Nanobody variants against a bacterial 2-amino-thiazoline-4-carboxylic acid hydrolase

Target hydrolase: MDDELPILEIRRIEANIIKPIYEEMVIELGEEKARQILTTAINKDAVRQGMELAASTNLPNNLETFDSLMVRWSKGDALTKEPVHTSENRLEFNVTRCKYAETYAEMGLSHIGAILSCGRDGSLCEGYNPEVTLTRTQTIMSGATHCDFRFKIDK

Starting nanobody: EVQLVESGGGLVQPGGSLRLSCAASGFTFDYFYMSWVRQAPGKGLEWIGRIRLLGGTNYNPSLESLVTISRDNSKNTLYLQMNSLRAEDTATYYCARDNFVLTGTVEPLDYWGQGTTVTVSS

This is the structural model for those sequences.
Amino acid sequence: MDDELPILEIRRIEANIIKPIYEEMVIELGEEKARQILTTAINKDAVRQGMELAASTNLPNNLETFDSLMVRWSKGDALTKEPVHTSENRLEFNVTRCKYAETYAEMGLSHIGAILSCGRDGSLCEGYNPEVTLTRTQTIMSGATHCDFRFKIDK
Amino acid sequence: EVQLVESGGGLVQPGGSLRLSCAASGFTFDYFYMSWVRQAPGKGLEWIGRIRLLGGTNYNPSLESLVTISRDNSKNTLYLQMNSLRAEDTATYYCARDNFVLTGTVEPLDYWGQGTTVTVSS
Repeated sequence: MDDELPILEIRRIEANIIKPIYEEMVIELGEEKARQILTTAINKDAVRQGMELAASTNLPNNLETFDSLMVRWSKGDALTKEPVHTSENRLEFNVTRCKYAETYAEMGLSHIGAILSCGRDGSLCEGYNPEVTLTRTQTIMSGATHCDFRFKIDK
Repeated sequence: EVQLVESGGGLVQPGGSLRLSCAASGFTFDYFYMSWVRQAPGKGLEWIGRIRLLGGTNYNPSLESLVTISRDNSKNTLYLQMNSLRAEDTATYYCARDNFVLTGTVEPLDYWGQGTTVTVSS
């Protein structure tokens, strides 16, 4: 019935080919330039995906709709979320388990995992609705106990 | 090579306005966040704010009413507009490339300009 891969599995497939490409970029260009190129590519793709999310629905591109669309990233228990605060202009939760981080660790990709996934979140949000701001001060990917997602709309 | 060059500093009277510029090269400017930071004489660094890829901004709450950050991706240039300047806004102002998307990184600001000095004095 539903043949769509979970987002977690799509990220795994992407990471499998990104790994050897990144390793060759490091050899040829050095790690700093390799990270710069990867960051550019991932940010560009995340903005595009955010715009596609906004276009995928006739609902207003507000935080309630955004929260409903973000369920796709949690499929397969990929994220464990604990609500903090929800209102018309704020969407706040903590992520206490992140299978994206676990998957990248299993693949030996922890050193670029933040670029491959965490770095997408702000750019995705921008593509979806530029009025939405993400603040996040720590991530499981970087060794914290949880990710502190704080989305807001000013006005 | 990444380069960031600030300009537009100088002497301004209290209550005045000033616009600083930061010219960027050596990377794809459009797809990096950028930040402004300042350092008053004898003080530590104070983060002013950042601008994201499509122009959204995050500001230090204590400065939010005083500043506006903007970018022109076609010119690889970052701007800081400051209004209603006060003597305590006297500082060296730096632009920096911002890897905030990698939250939890110890040093999210990886490349800095040399700074431009703003003096607010009657």

The site on the target comprised a helical stretch from Glu32 to Met51, a second helical region around Gly122 and Glu126, and a short strand, Thr133 to Thr135, with its flanking loops. The nanobody approached it with all three binding loops, CDR1 to CDR3. Residues were numbered sequentially along each chain, without an antibody scheme. All structures and outcomes came from computation, and none was measured in an experiment. Each mutant was compared with the template, the best design up to that point.

The first mutant changed tyrosine 31 to asparagine in CDR1. Tyr31 had rested against target Thr40, Asn43 and Lys44, with a hydrogen bond from its backbone to Asn43. Predicted affinity was much lower. The mutant could not be placed reliably on the target, so loss of the ring's packing was only a possible explanation.

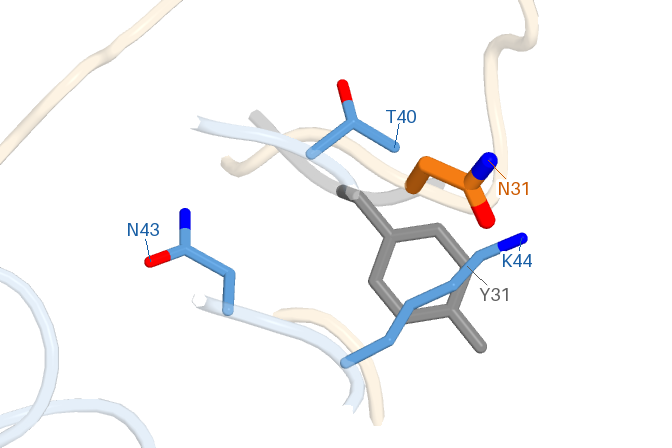
Tyrosine 31 to asparagine, with the old side chain in gray, the new in orange, and target Thr40, Asn43 and Lys44 in blue. The close-ups each come from a single predicted structure, whose polar contacts are dashed; only those that persist from model to model count as bonds in the text.

In CDR3, leucine 102 to phenylalanine replaced a side chain that lay against target Ile115. This mutant was predicted to bind more tightly and became the template. Phe102 sat against target Thr137, Gln138, Thr139 and Ser142, a surface that may have suited a broad ring. Binder Phe100 also gained contact with target Gly122, while binder Tyr31 stopped packing against target Asn43.

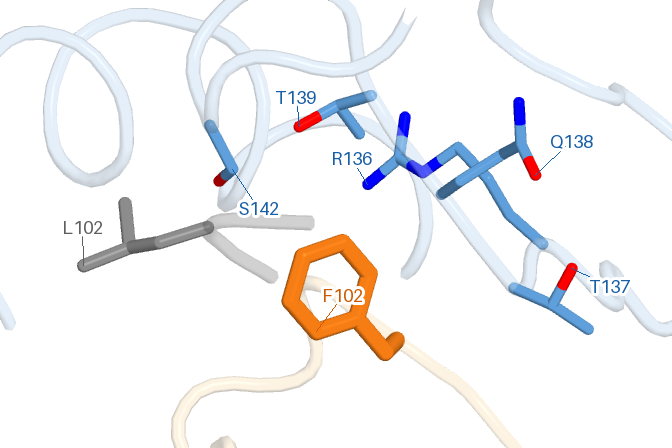
Leucine 102 to phenylalanine near target Arg136 to Thr139 and Ser142, with the old binder overlaid on the new pose.

Phenylalanine 27 to serine removed a CDR1 ring that touched target Gln36. The predicted effect was strongly negative. Ser27 hardly reached Gln36, and binder Gly26 and Arg97 both lost their hydrogen bonds to it. The ring probably helped hold these neighbors in position.

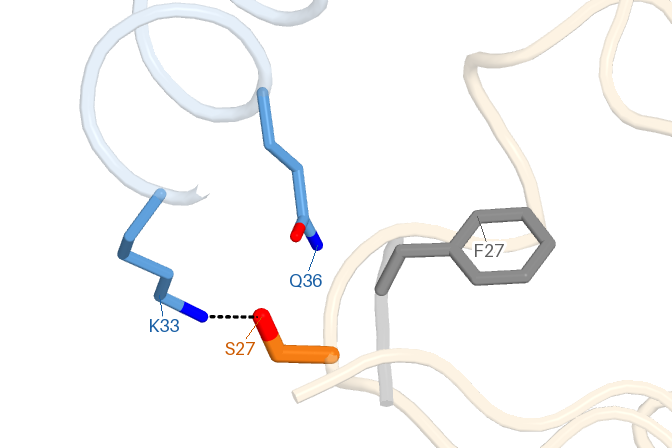
Phenylalanine 27 to serine beside target Lys33 and Gln36.

Glycine 55 to tyrosine altered a CDR2 residue whose backbone hydrogen-bonded to target Glu126. The mutant was predicted to bind far more weakly. That bond survived, so the contacts did not explain the drop. The loop may have needed a backbone shape that glycine adopts more easily.

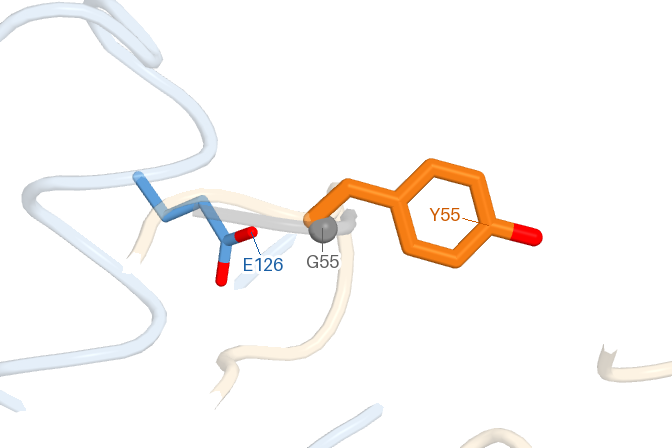
Glycine 55 to tyrosine beside target Glu126.

Next came phenylalanine 100 to leucine in CDR3, where the ring had leaned on target Gly122. Predicted affinity was lower. Leu100 met target Asn43 and Gly119 instead, and binder Thr103 lost its packing against target Thr135, suggesting a less favorable seating of the loop.

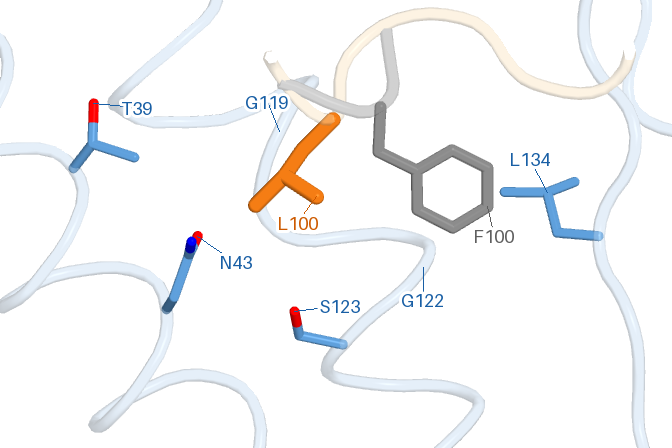
Phenylalanine 100 to leucine among target residues including Asn43, Gly119 and Gly122.

A double mutant combined tyrosine 31 to glycine with glycine 56 to serine. Tyr31 had contacted target Thr40, Asn43 and Lys44, while Gly56 in CDR2 only grazed target Glu126. The predicted effect was positive, and both mutations entered the template. Gly31 kept the backbone bond to Asn43. Ser56 hydrogen-bonded to Glu126 through both backbone and side chain and touched target Pro130.

Target Lys44 now formed a salt bridge with binder Asp30 and packed against binder Leu53, and binder Arg52 bonded to the backbone of target Gly122. Binder Gly26 and Phe27 lost their contacts with target Gln36. The added hydroxyl and freer access to Lys44 were both plausible contributors, but could not be separated.

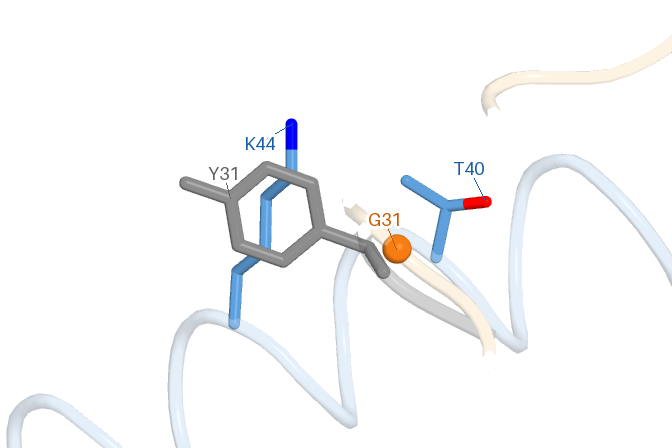
Tyrosine 31 to glycine beside target Thr40 and Lys44.

Serine 56 to glycine was then combined with valine 101 to leucine and phenylalanine 102 to leucine. Ser56 had engaged target Glu126 and Pro130. In this template Val101 only brushed target Gly122 and Leu134, and Phe102 only brushed target Arg136. The mutant was predicted to bind more weakly. Leu101 touched Gly122 and made a backbone bond to Arg136, and Leu102 reached target Ala114 and Ile115. However, Gly56 scarcely met Glu126, and binder Arg52, Leu53 and Gly55 lost contacts. A looser CDR2 may have outweighed the new CDR3 packing.

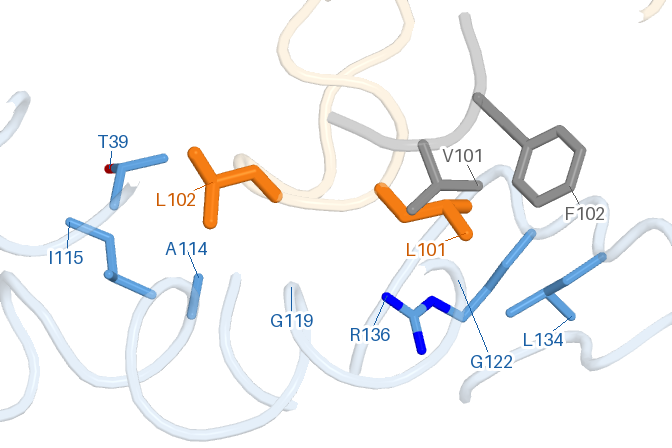
Valine 101 and phenylalanine 102, each to leucine, near target Ala114, Ile115, Gly122 and Arg136, with the old binder overlaid on the new pose.

Three CDR3 mutations came together: phenylalanine 100 to glycine, phenylalanine 102 to leucine and proline 108 to glycine. The two phenylalanines had made only glancing contact with target Ala114 and Arg136, respectively, and Pro108 had no lasting partner. Predicted affinity was higher, and all three were carried forward. Leu102 settled against target Thr137 and Gln138, Gly100 skimmed Arg136, and Gly108 had no consistent contact. Binder Gly26 and Phe27 regained target Gln36, and binder Asn58 bonded to the backbone of target Leu134. A less bulky, more flexible CDR3 may have let the whole nanobody sit better.

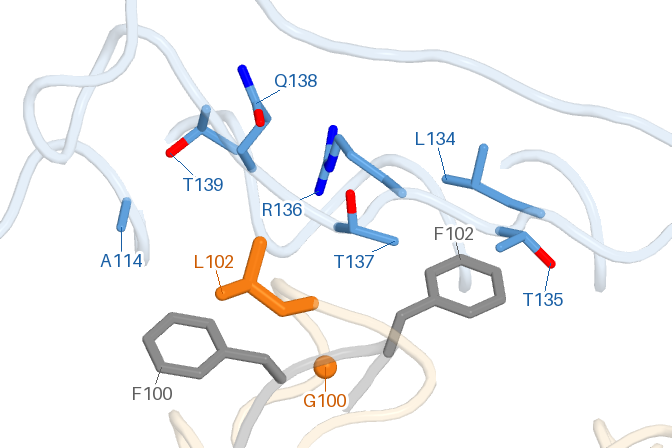
Phenylalanine 100 to glycine and phenylalanine 102 to leucine near target Ala114 and Leu134 to Thr139.

Glycine 31 to aspartate was paired with tyrosine 111 to valine. Gly31 had its backbone bond to target Asn43, and Tyr111 in CDR3 lay just within reach of target Glu32. The predicted effect was negative. Val111 had no stable contact. Asp31 kept the backbone bond, touched target Thr40 and formed a salt bridge with target Lys44, but binder Asp30 and Leu53 lost that lysine. The new bridge seemed to displace existing interactions, although the valine could also have contributed.

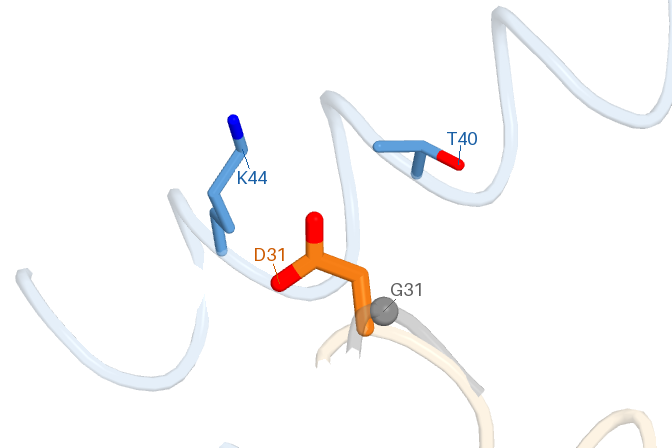
Glycine 31 to aspartate beside target Thr40 and Lys44.

Another pair was arginine 52 to tyrosine and tyrosine 111 to lysine. Arg52 in CDR2 had bonded to the target backbone at Gly122, Pro130 and Val132 and lain against Glu126, while Tyr111 grazed target Glu32. Predicted affinity was about the same, and the template was kept. Tyr52 packed against Gly122, and Lys111 made a salt bridge with Glu32. Binder Tyr33 gained hydrogen bonds to target Asn43 and Gly119, while binder Gly26 and Phe27 lost target Gln36. Gains and losses may have cancelled.

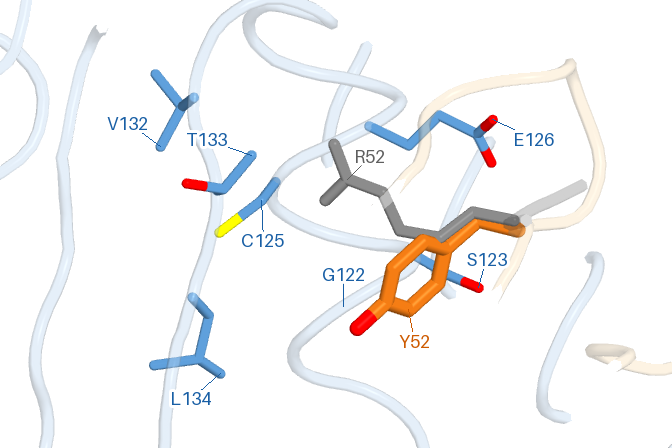
Arginine 52 to tyrosine among target residues including Gly122, Glu126 and Val132.

Valine 101 to leucine and threonine 103 to proline altered CDR3 alongside the target strand. Val101 had made a backbone bond to target Arg136. Thr103 had bonded to the target backbone at Leu134 and Arg136 and touched Thr135. This mutant was predicted to bind more weakly. Both positions kept their backbone bonds to Arg136, Leu101 reached target Ala114 and Cys118, and Pro103 lay against Leu134. The threonine's side-chain bonds were gone, as was the bond from binder Asn58 to Leu134, and the added packing probably failed to replace them.

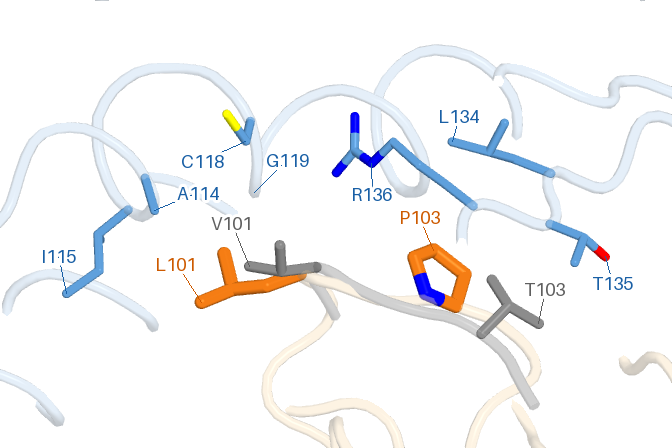
Valine 101 to leucine and threonine 103 to proline near target Ala114, Cys118 and Leu134 to Arg136.

Leucine 54 to arginine changed a CDR2 residue that touched target Val47, Met51 and Glu126. The predicted effect was neutral, leaving the template in place. Arg54 kept Val47 and Glu126, including the backbone bond to the latter, but lost Met51, and binder Phe27 lost target Gln36. Arginine's aliphatic stem presumably covered much of what leucine had.

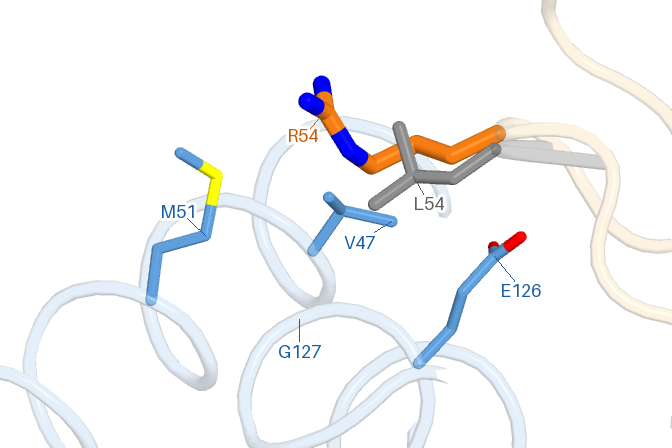
Leucine 54 to arginine beside target Val47, Met51, Glu126 and Gly127.

Arginine 52 to lysine kept the charge at the position that bonded to target Gly122, Pro130 and Val132. Predicted affinity was essentially unchanged, and the mutation was not retained. Lys52 made only faint contacts, and binder Tyr33 and Asn58 lost some packing. The contacts did not explain this tolerance, but the arginine's bonds apparently mattered less than the structure implied.

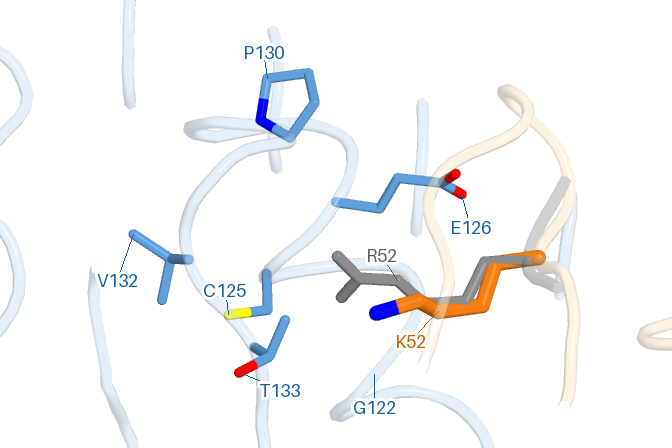
Arginine 52 to lysine near target Gly122, Glu126, Pro130 and Val132.

In CDR1, threonine 28 to asparagine accompanied aspartate 30 to tryptophan. Thr28 had touched target Thr40, and Asp30 had formed the salt bridge with target Lys44. Predicted affinity was lower. Asn28 still met Thr40, and Trp30 lay against Lys44. Trading a polar partner for a bulky ring was a possible cause, though neither mutation was tested alone.

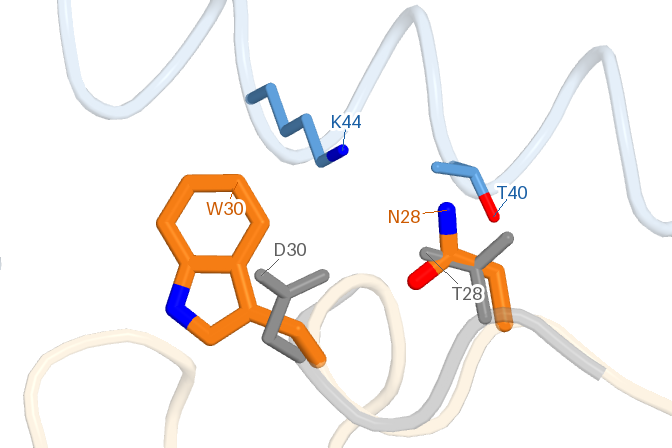
Threonine 28 to asparagine and aspartate 30 to tryptophan beside target Thr40 and Lys44.

Aspartate 30 to asparagine removed the charge facing target Lys44 while preserving the side chain's size. The mutant was predicted to bind about as tightly as the template, which stayed. Asn30 hydrogen-bonded to Lys44, suggesting that a neutral polar partner was enough.

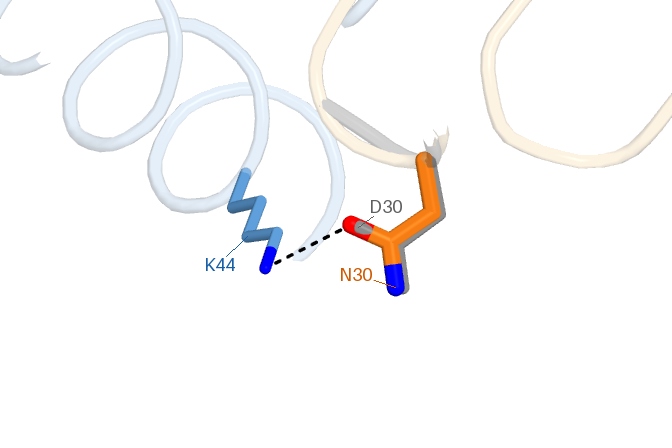
Aspartate 30 to asparagine beside target Lys44.

Glycine 31 to glutamate added a side chain where only the backbone had engaged target Asn43. The predicted effect was negative. Glu31 kept that bond and packed against target Thr40 and Lys44, while binder Asp30 and Leu53 lost Lys44. As with aspartate here, the side chain seemed to compete with its neighbors for the lysine.

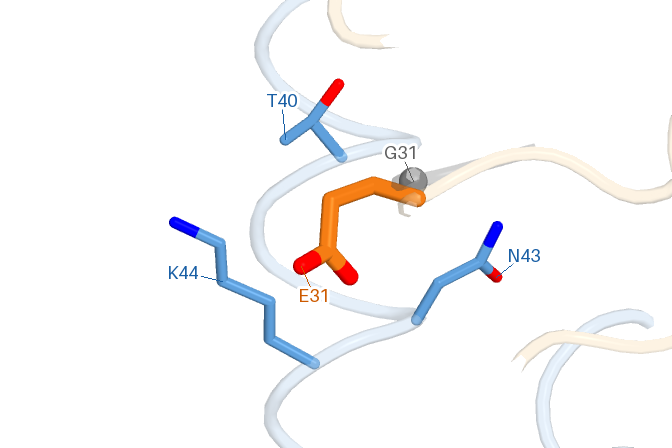
Glycine 31 to glutamate beside target Thr40, Asn43 and Lys44.

A mutant spanning all three loops carried glycine 26 to threonine, leucine 54 to tyrosine and leucine 102 to tyrosine. Gly26 had bonded to target Gln36, Leu54 had touched target Val47, Met51 and Glu126, and Leu102 had touched target Thr137 and Gln138. It was predicted to bind more weakly. Tyr102 kept its packing and added a hydrogen bond to target Ser142, but Tyr54 lost Met51 and binder Leu53 lost Val47. Neither Thr26 nor binder Arg97 bonded to Gln36. These losses along the helix may have outweighed the new bond, with no single mutation clearly responsible.

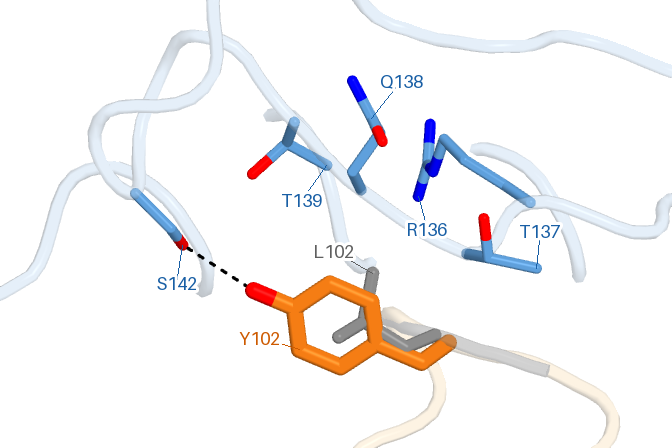
Leucine 102 to tyrosine near target Arg136 to Thr139 and Ser142.

The best design of the series carried tyrosine 31 to glycine, glycine 56 to serine, phenylalanine 100 to glycine and proline 108 to glycine, with position 102 back at leucine. Its predicted affinity was much higher than that of the starting nanobody, and its interface was modelled with confidence.

Best design: EVQLVESGGGLVQPGGSLRLSCAASGFTFDGFYMSWVRQAPGKGLEWIGRIRLLGSTNYNPSLESLVTISRDNSKNTLYLQMNSLRAEDTATYYCARDNGVLTGTVEGLDYWGQGTTVTVSS

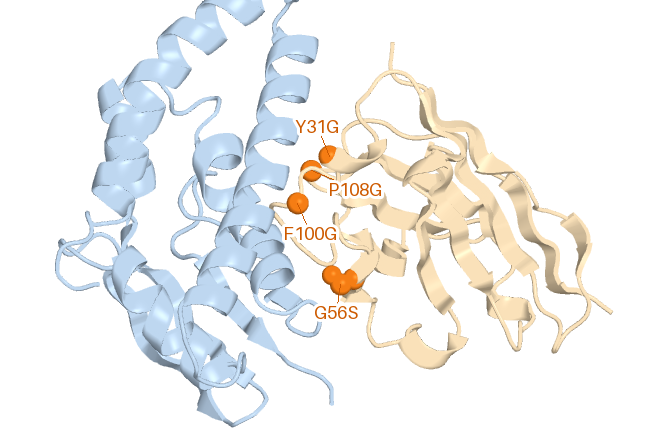
The whole final complex, with the target pale blue, the binder pale orange and the side chains that differ from the start as orange spheres.

Along the target helix bearing Gln36 and Lys44, the predictions favored the ring of binder Phe27, with binder Gly26 and Arg97 bonding to Gln36. They favored a small polar residue, aspartate or asparagine, at binder position 30 facing Lys44. At position 31, glycine was preferred to acidic side chains, and asparagine fared far worse than tyrosine, so smaller was not always better.

Around target Glu126, the favored CDR2 offered backbone hydrogen bonds from residues 53 to 56, with glycine at 55, a small hydroxyl side chain at 56, and aliphatic packing from 53 and 54 against target Val47. Binder position 52 tolerated lysine, and 54 tolerated arginine. The favored CDR3 had glycines at 100 and 108, introduced together with a leucine at 102 that lay against target Thr137 and Gln138, and kept Thr103 bonding to the target backbone. The clearest changes to avoid were serine at 27, asparagine at 31 and tyrosine at 55, followed by glutamate at 31 and leucine at 100. Tryptophan at 30 and proline at 103 were also disfavored, but were tested only alongside other mutations.